The target is inaD-like protein, from Laurasiatheria.

Target sequence, possibly a single domain: MGPRTVEIIREPSDALGISIAGGKGSPLGDIPIFIAMIQASGVAARTQKLKVGDRIVSINGQPLDGLSHADVVNLLKNAYGRIILQVP

Starting nanobody, numbered sequentially along the chain: QVQLQESGGGLVQPGGSLRLSCIASGRTSGVFLIGWFRQVPGKERTFVSGIIWSNDGTYYVNSVKGRFTISRDRAKNTVYLQMNSLKPEDTAVYYCAALEGPTQYLYWGQGTQVTVSS

Predicted complex (target, then binder):
Amino acid sequence: MGPRTVEIIREPSDALGISIAGGKGSPLGDIPIFIAMIQASGVAARTQKLKVGDRIVSINGQPLDGLSHADVVNLLKNAYGRIILQVP
Amino acid sequence: QVQLQESGGGLVQPGGSLRLSCIASGRTSGVFLIGWFRQVPGKERTFVSGIIWSNDGTYYVNSVKGRFTISRDRAKNTVYLQMNSLKPEDTAVYYCAALEGPTQYLYWGQGTQVTVSS
């Protein structure tokens, strides 16, 4: 499966609706960042282009390699407008 | 809530093989990953390998890649770890663990001892 780009449009009142696993300091240790849950009511679910278990390699061009779990949570929490995810 | 029960540990010589089993029971609907951690006395438990429950994606730490294979039998709700080419440094208590996606909480089995020694 080749890499793909997923676009999410998130307005200020929208919930993104993604939980992640992995990254430094996570319960699993320093493994890659994966989507662990997608809330049906969130804008990520509306794209219908993401699945639990998808690996995320970048957010808006920011590579996730080497980032902590908390760093990635904060990137997603604070991302609004046009959000571009790279999924390998 | 999910419950986990491991089996299959034992004593083997270097280069030998073992197959660990982990039976998952109870509620598994929120589980993101079931996998294996290992613990050497005096150290923290460390992740070894896992299988993502929704799509069977597998992940391995570098020290076991090519030697260990994780798999599952959906009919039996069982996760297996086939351990080949075992080395003395693989000696540890191996724990089956389930990561619940929404909470990121880990549920643990009781552990099974693997000893690799001549």

All structures here are computed, and every outcome rests on a prediction of the interface rather than a measured affinity.

What happens with methionine in place of Gln104 and valine in place of Leu106, both in the nanobody's CDR3? Predicted affinity decreases. Gln104 hydrogen-bonds to the backbone of target Ile20 and touches target Ala21, while Leu106 rests on target Pro27. Methionine lacks the amide and valine has less reach, so either could matter, but the design has no reliable pose.

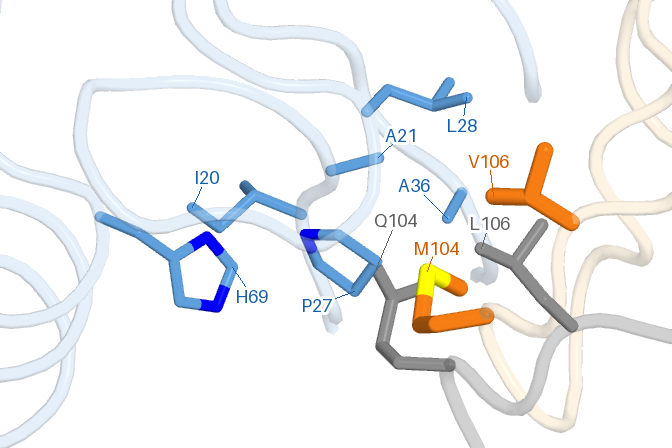
Met104 and Val106 near target Ile20, Ala21 and Pro27, with old side chains gray, new ones orange and target residues blue. In every panel, a dashed line is a polar contact in that particular model; some don't hold up in repeat predictions, and the text doesn't count them.

How does proline in place of Leu33, in CDR1, fare? It is predicted to impair binding. Leucine lies against target Leu28, and proline may shorten that contact or distort the backbone, though its placement is uncertain.

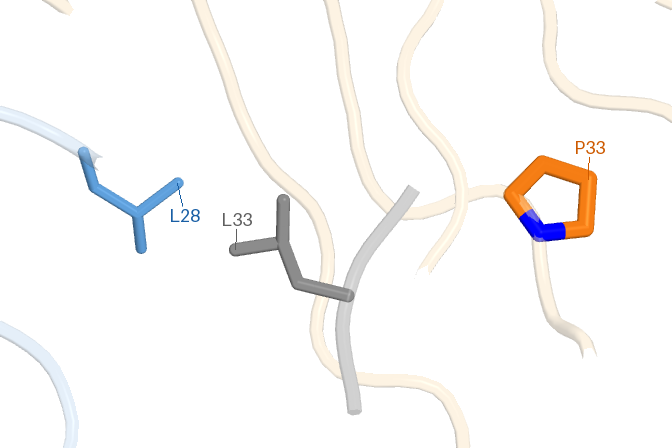
Pro33 beside target Leu28, with the variant laid onto the earlier pose.

What about tyrosine in place of Phe32, leucine in place of Ser54 and phenylalanine in place of Pro102, one in each CDR? The combination is computed to be unfavorable. Phe32 nestles among target Ala21, Phe34, Ala36 and Val52, a nonpolar patch that may not suit a hydroxyl. Ser54 hydrogen-bonds to the backbone of target Val52, and Pro102 touches target Met37. Without a dependable pose, no one swap can be blamed.

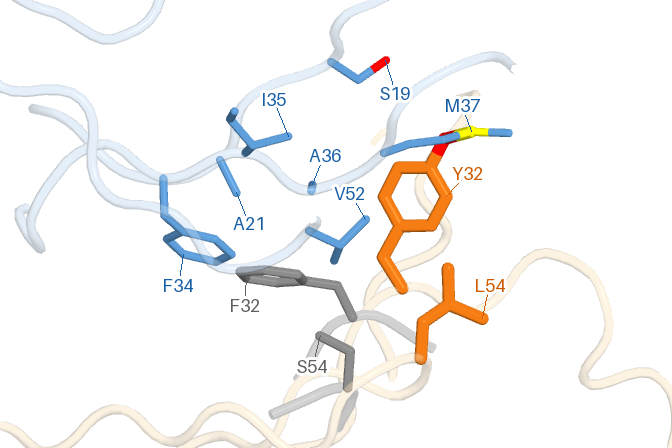
Tyr32 and Leu54 with target Ala21, Phe34, Ala36 and Val52.

What does proline in place of Ile52 do in CDR2? The design scores below the working design, still the starting one. Isoleucine covers target Phe34 and Gly53, a fit proline probably cannot reproduce, although the model settles on no clear pose.

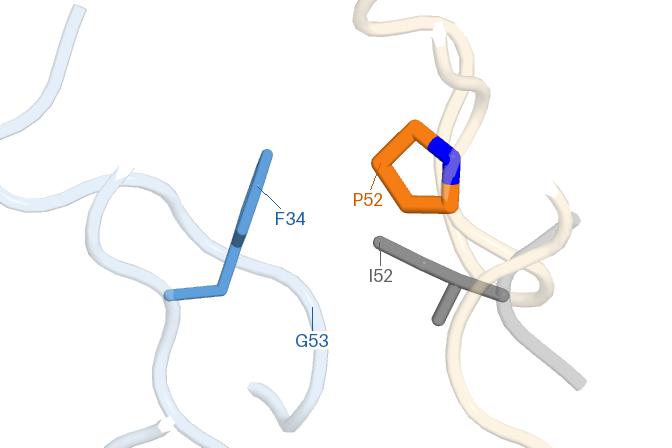
Pro52 with target Phe34 and Gly53.

And methionine in place of Tyr59, in CDR2, with isoleucine in place of Leu99, in CDR3? Predicted affinity increases, and this becomes the working design. Met59 keeps the contact with target Phe34, while Ile99 holds target Leu28 and leaves target Pro27 to Gln104. Asn55 takes over Ser54's hydrogen bond, Leu33 loses its contact, and Lys65 nears the like-charged target Arg55. These mixed changes do not explain the gain.

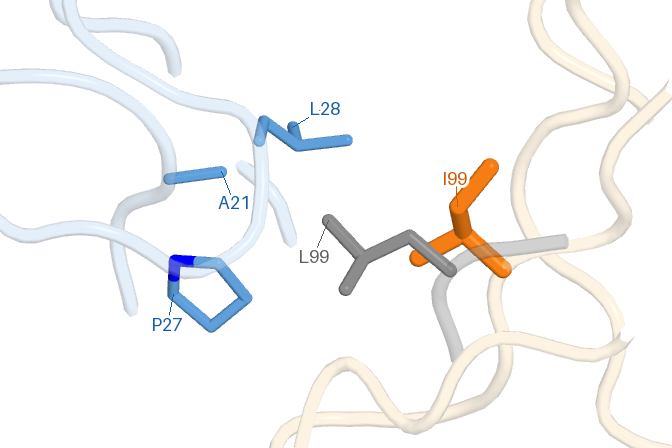
Ile99 with target Pro27 and Leu28.

What comes of alanine in place of Ser54, in CDR2? The swap is predicted to be damaging and leaves the pose uncertain. Serine only grazes target Val52 at this stage, so its contacts offer little explanation.

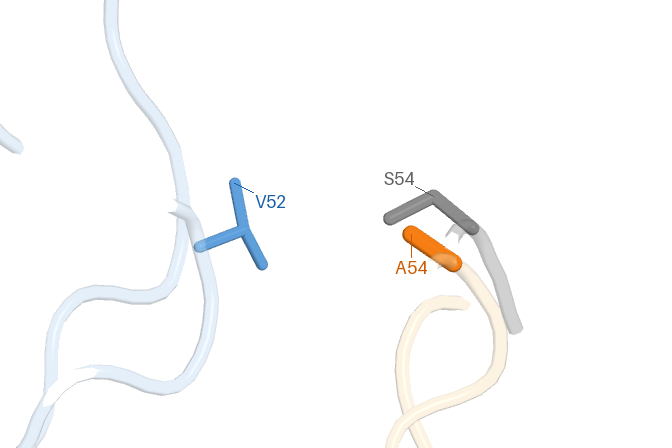
Ala54 beside target Val52.

How about tyrosine in place of Ile52? This is predicted to impair binding severely. Isoleucine now sits against target Val52 and Gly53, where a large ring may not fit, but no trustworthy pose emerges to confirm that.

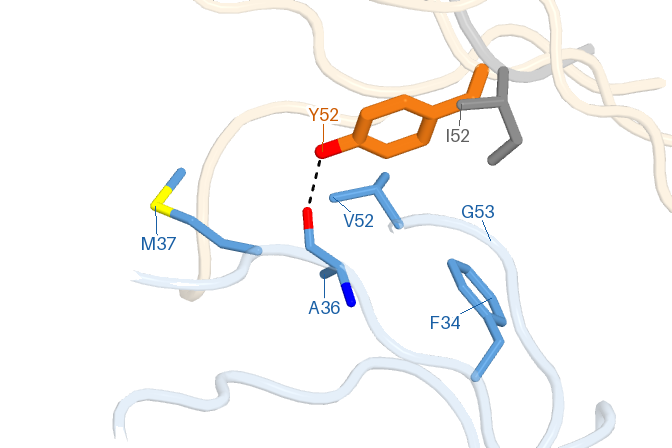
Tyr52 with target Phe34, Val52 and Gly53.

What is the effect of arginine in place of Pro102, in CDR3? It is computed to be favorable and joins the working design. Arginine keeps the contact with target Met37 and adds a backbone hydrogen bond to target Ser19, perhaps because the loop is freer without proline. Ser54 regains its hydrogen bond from Asn55, Met59 reaches target Ile31, and Lys65 leaves target Arg55.

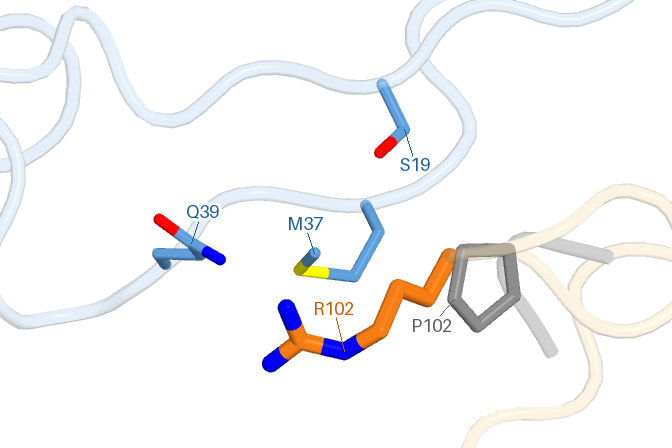
Arg102 with target Ser19 and Met37.

With Arg102 present, what does alanine in place of Ser54 do? It is predicted to improve binding and is kept. Alanine stays against target Val52 but gives up serine's hydrogen bond, and Arg102 loses its bond to target Ser19. The contacts do not account for the gain, and the earlier opposite result suggests that this swap depends on its surroundings.

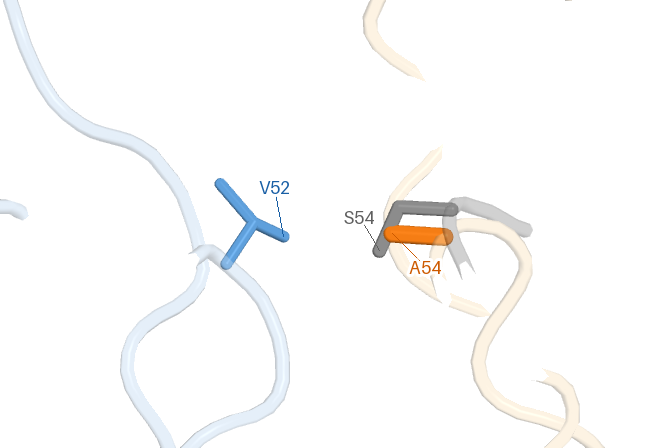
Ala54 against target Val52.

What follows from tyrosine in place of Phe32, asparagine in place of Gly101 and serine in place of Arg102? Predicted affinity decreases sharply, with no reliable pose. The swaps alter the ring in the nonpolar patch, enlarge a glycine that skims target Ser19, Ala36 and Met37, and shorten the side chain on that methionine. Any of these could be responsible.

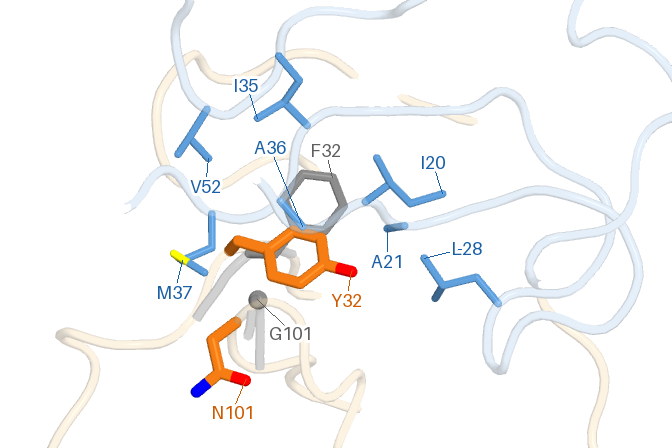
Tyr32 and Asn101 near target Ala21, Ala36 and Met37, with the variant laid onto the earlier pose.

What about valine in place of Ile52? The design scores far below the working design. Isoleucine meets target Phe34 and Gly53, whereas valine, one carbon smaller, only brushes the glycine. Together with the proline and tyrosine results, this suggests a site that demands a close match in shape.

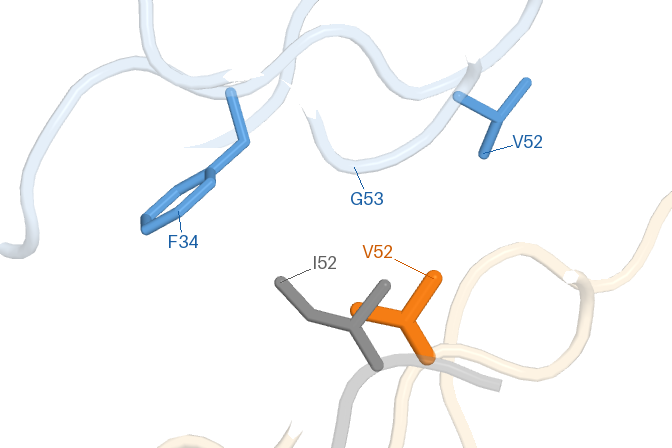
Val52 with target Phe34 and Gly53.

How do tyrosine in place of Met59, leucine in place of Ile99 and lysine in place of Tyr105 fare? They are predicted to be advantageous and pass into the working design. The first two restore starting residues: Tyr59 touches target Ile31 and Pro32 rather than Ile31 and Phe34, and Leu99 adds target Pro27 to its contact with Leu28. Gln104 also gains target His69. Neither residue at CDR3 position 105 makes a lasting contact, and no swap's share can be separated.

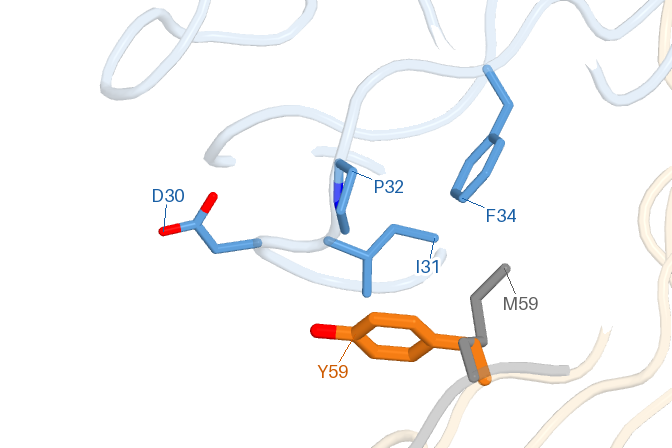
Tyr59 with target Ile31, Pro32 and Phe34.

What happens with tryptophan in place of Leu99 and phenylalanine in place of Gln104? The pair is computed to be strongly unfavorable, and its pose is unresolved. Tryptophan may crowd target Pro27 and Leu28, while phenylalanine cannot supply glutamine's side-chain hydrogen bond to target Ile20.

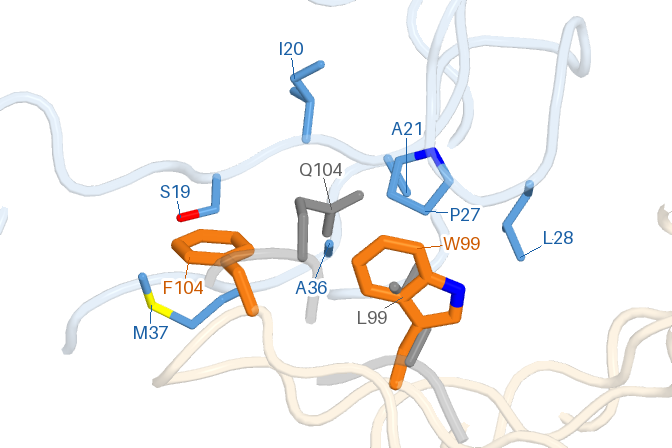
Trp99 and Phe104 near target Ile20, Pro27 and Leu28, with the variant laid onto the earlier pose.

And phenylalanine in place of both Asn55, in CDR2, and Arg102? Predicted affinity decreases greatly. Phe55 lies on target Gly53, which asparagine hardly reached, and Phe102 touches target Gln39 as well as Met37. The added contacts leave the loss unexplained.

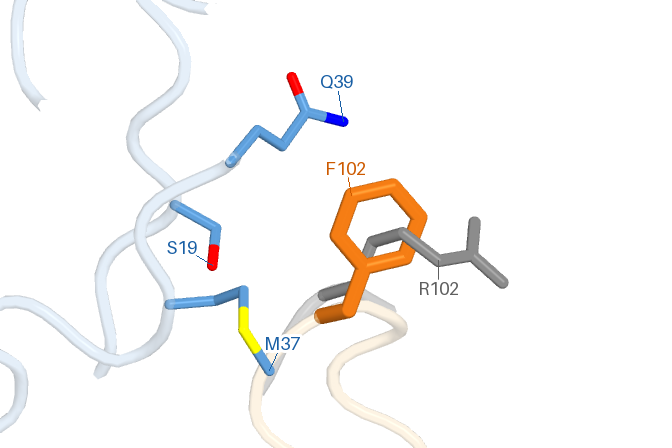
Phe102 with target Met37 and Gln39.

What do phenylalanine in place of Leu99, aspartate in place of Glu100 and glutamate in place of Arg102 do to CDR3? They are predicted to be very damaging. Phe99 adds target Ala21 to leucine's contacts, position 100 still has no steady partner, and Glu102 nearly loses target Met37. Gly101 gains a backbone hydrogen bond to target Ser19, but Phe32 loses target Val52, and Gln104 loses target Ala21 and His69. The larger ring may displace its neighbors, or the charge reversal may be the cause.

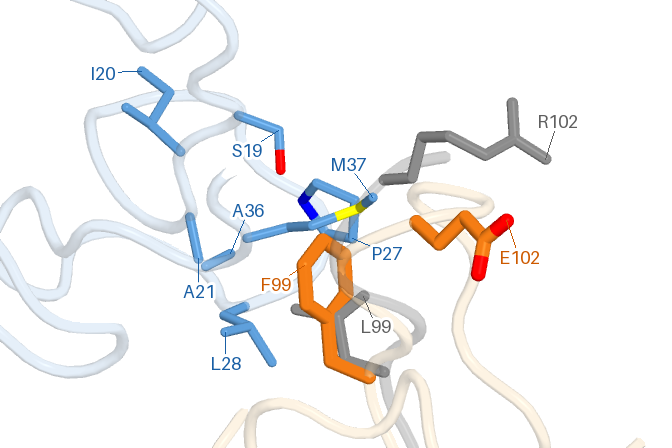
Phe99 and Glu102 with target Ala21, Pro27, Leu28 and Met37.

What does tryptophan in place of Tyr59 bring? This design scores below the working design. Tryptophan keeps target Pro32 but trades target Ile31 for Phe34, and framework Phe37 gains target Pro27. The broader ring may fit less well, though the contacts are not decisive.

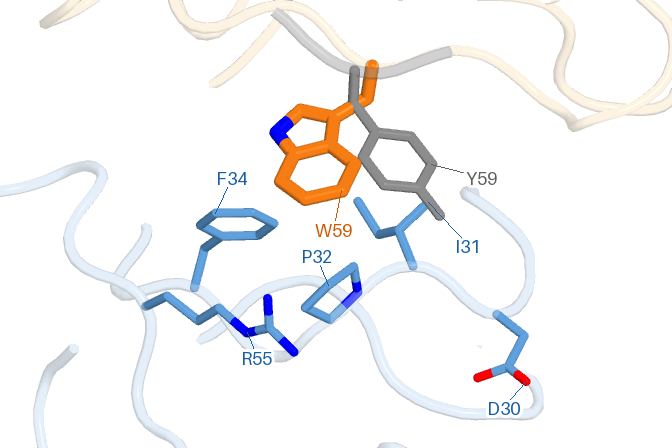
Trp59 with target Ile31, Pro32 and Phe34.

The best design therefore carries Ala54, Arg102 and Lys105 as its only differences from the start. It scores far above the starting nanobody, with a confidently predicted interface.

Its sequence is: QVQLQESGGGLVQPGGSLRLSCIASGRTSGVFLIGWFRQVPGKERTFVSGIIWANDGTYYVNSVKGRFTISRDRAKNTVYLQMNSLKPEDTAVYYCAALEGRTQKLYWGQGTQVTVSS

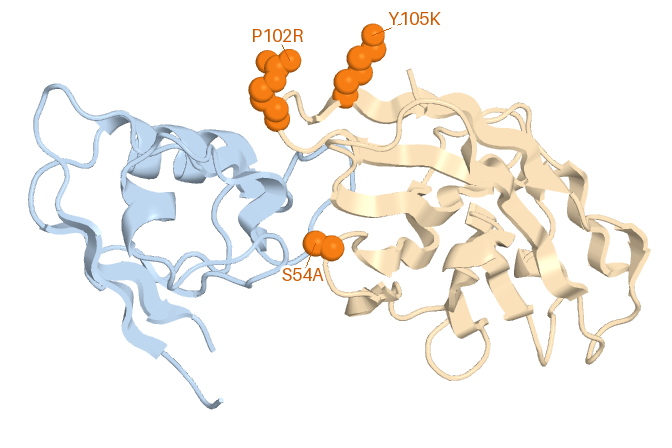
The final complex, with the target pale blue, the binder pale orange and side chains that differ from the start as orange spheres.

For this target, the predictions favor a mostly nonpolar binding surface. Phe32 covers target Ala21, Phe34, Ala36 and Val52, and Ile52 fits against target Phe34 and Gly53. Leu33, Leu99, Leu106 and framework Phe37 and Phe47 surround the target loop bearing Pro27, Leu28 and Ile31, with Tyr59 alongside. Gln104 offers an amide to the backbone of target Ile20, and the long side chain of Arg102 lies on target Met37. Position 54 suits a small residue, with the choice depending on context.

The predictions disfavor proline at 33, tryptophan at 59, and proline, tyrosine or valine at 52. Tyrosine at 32, aromatics at 99 or 102 and nonpolar replacements for Gln104 also appear only in lower-scoring designs, but always with other swaps, so those cautions are less certain.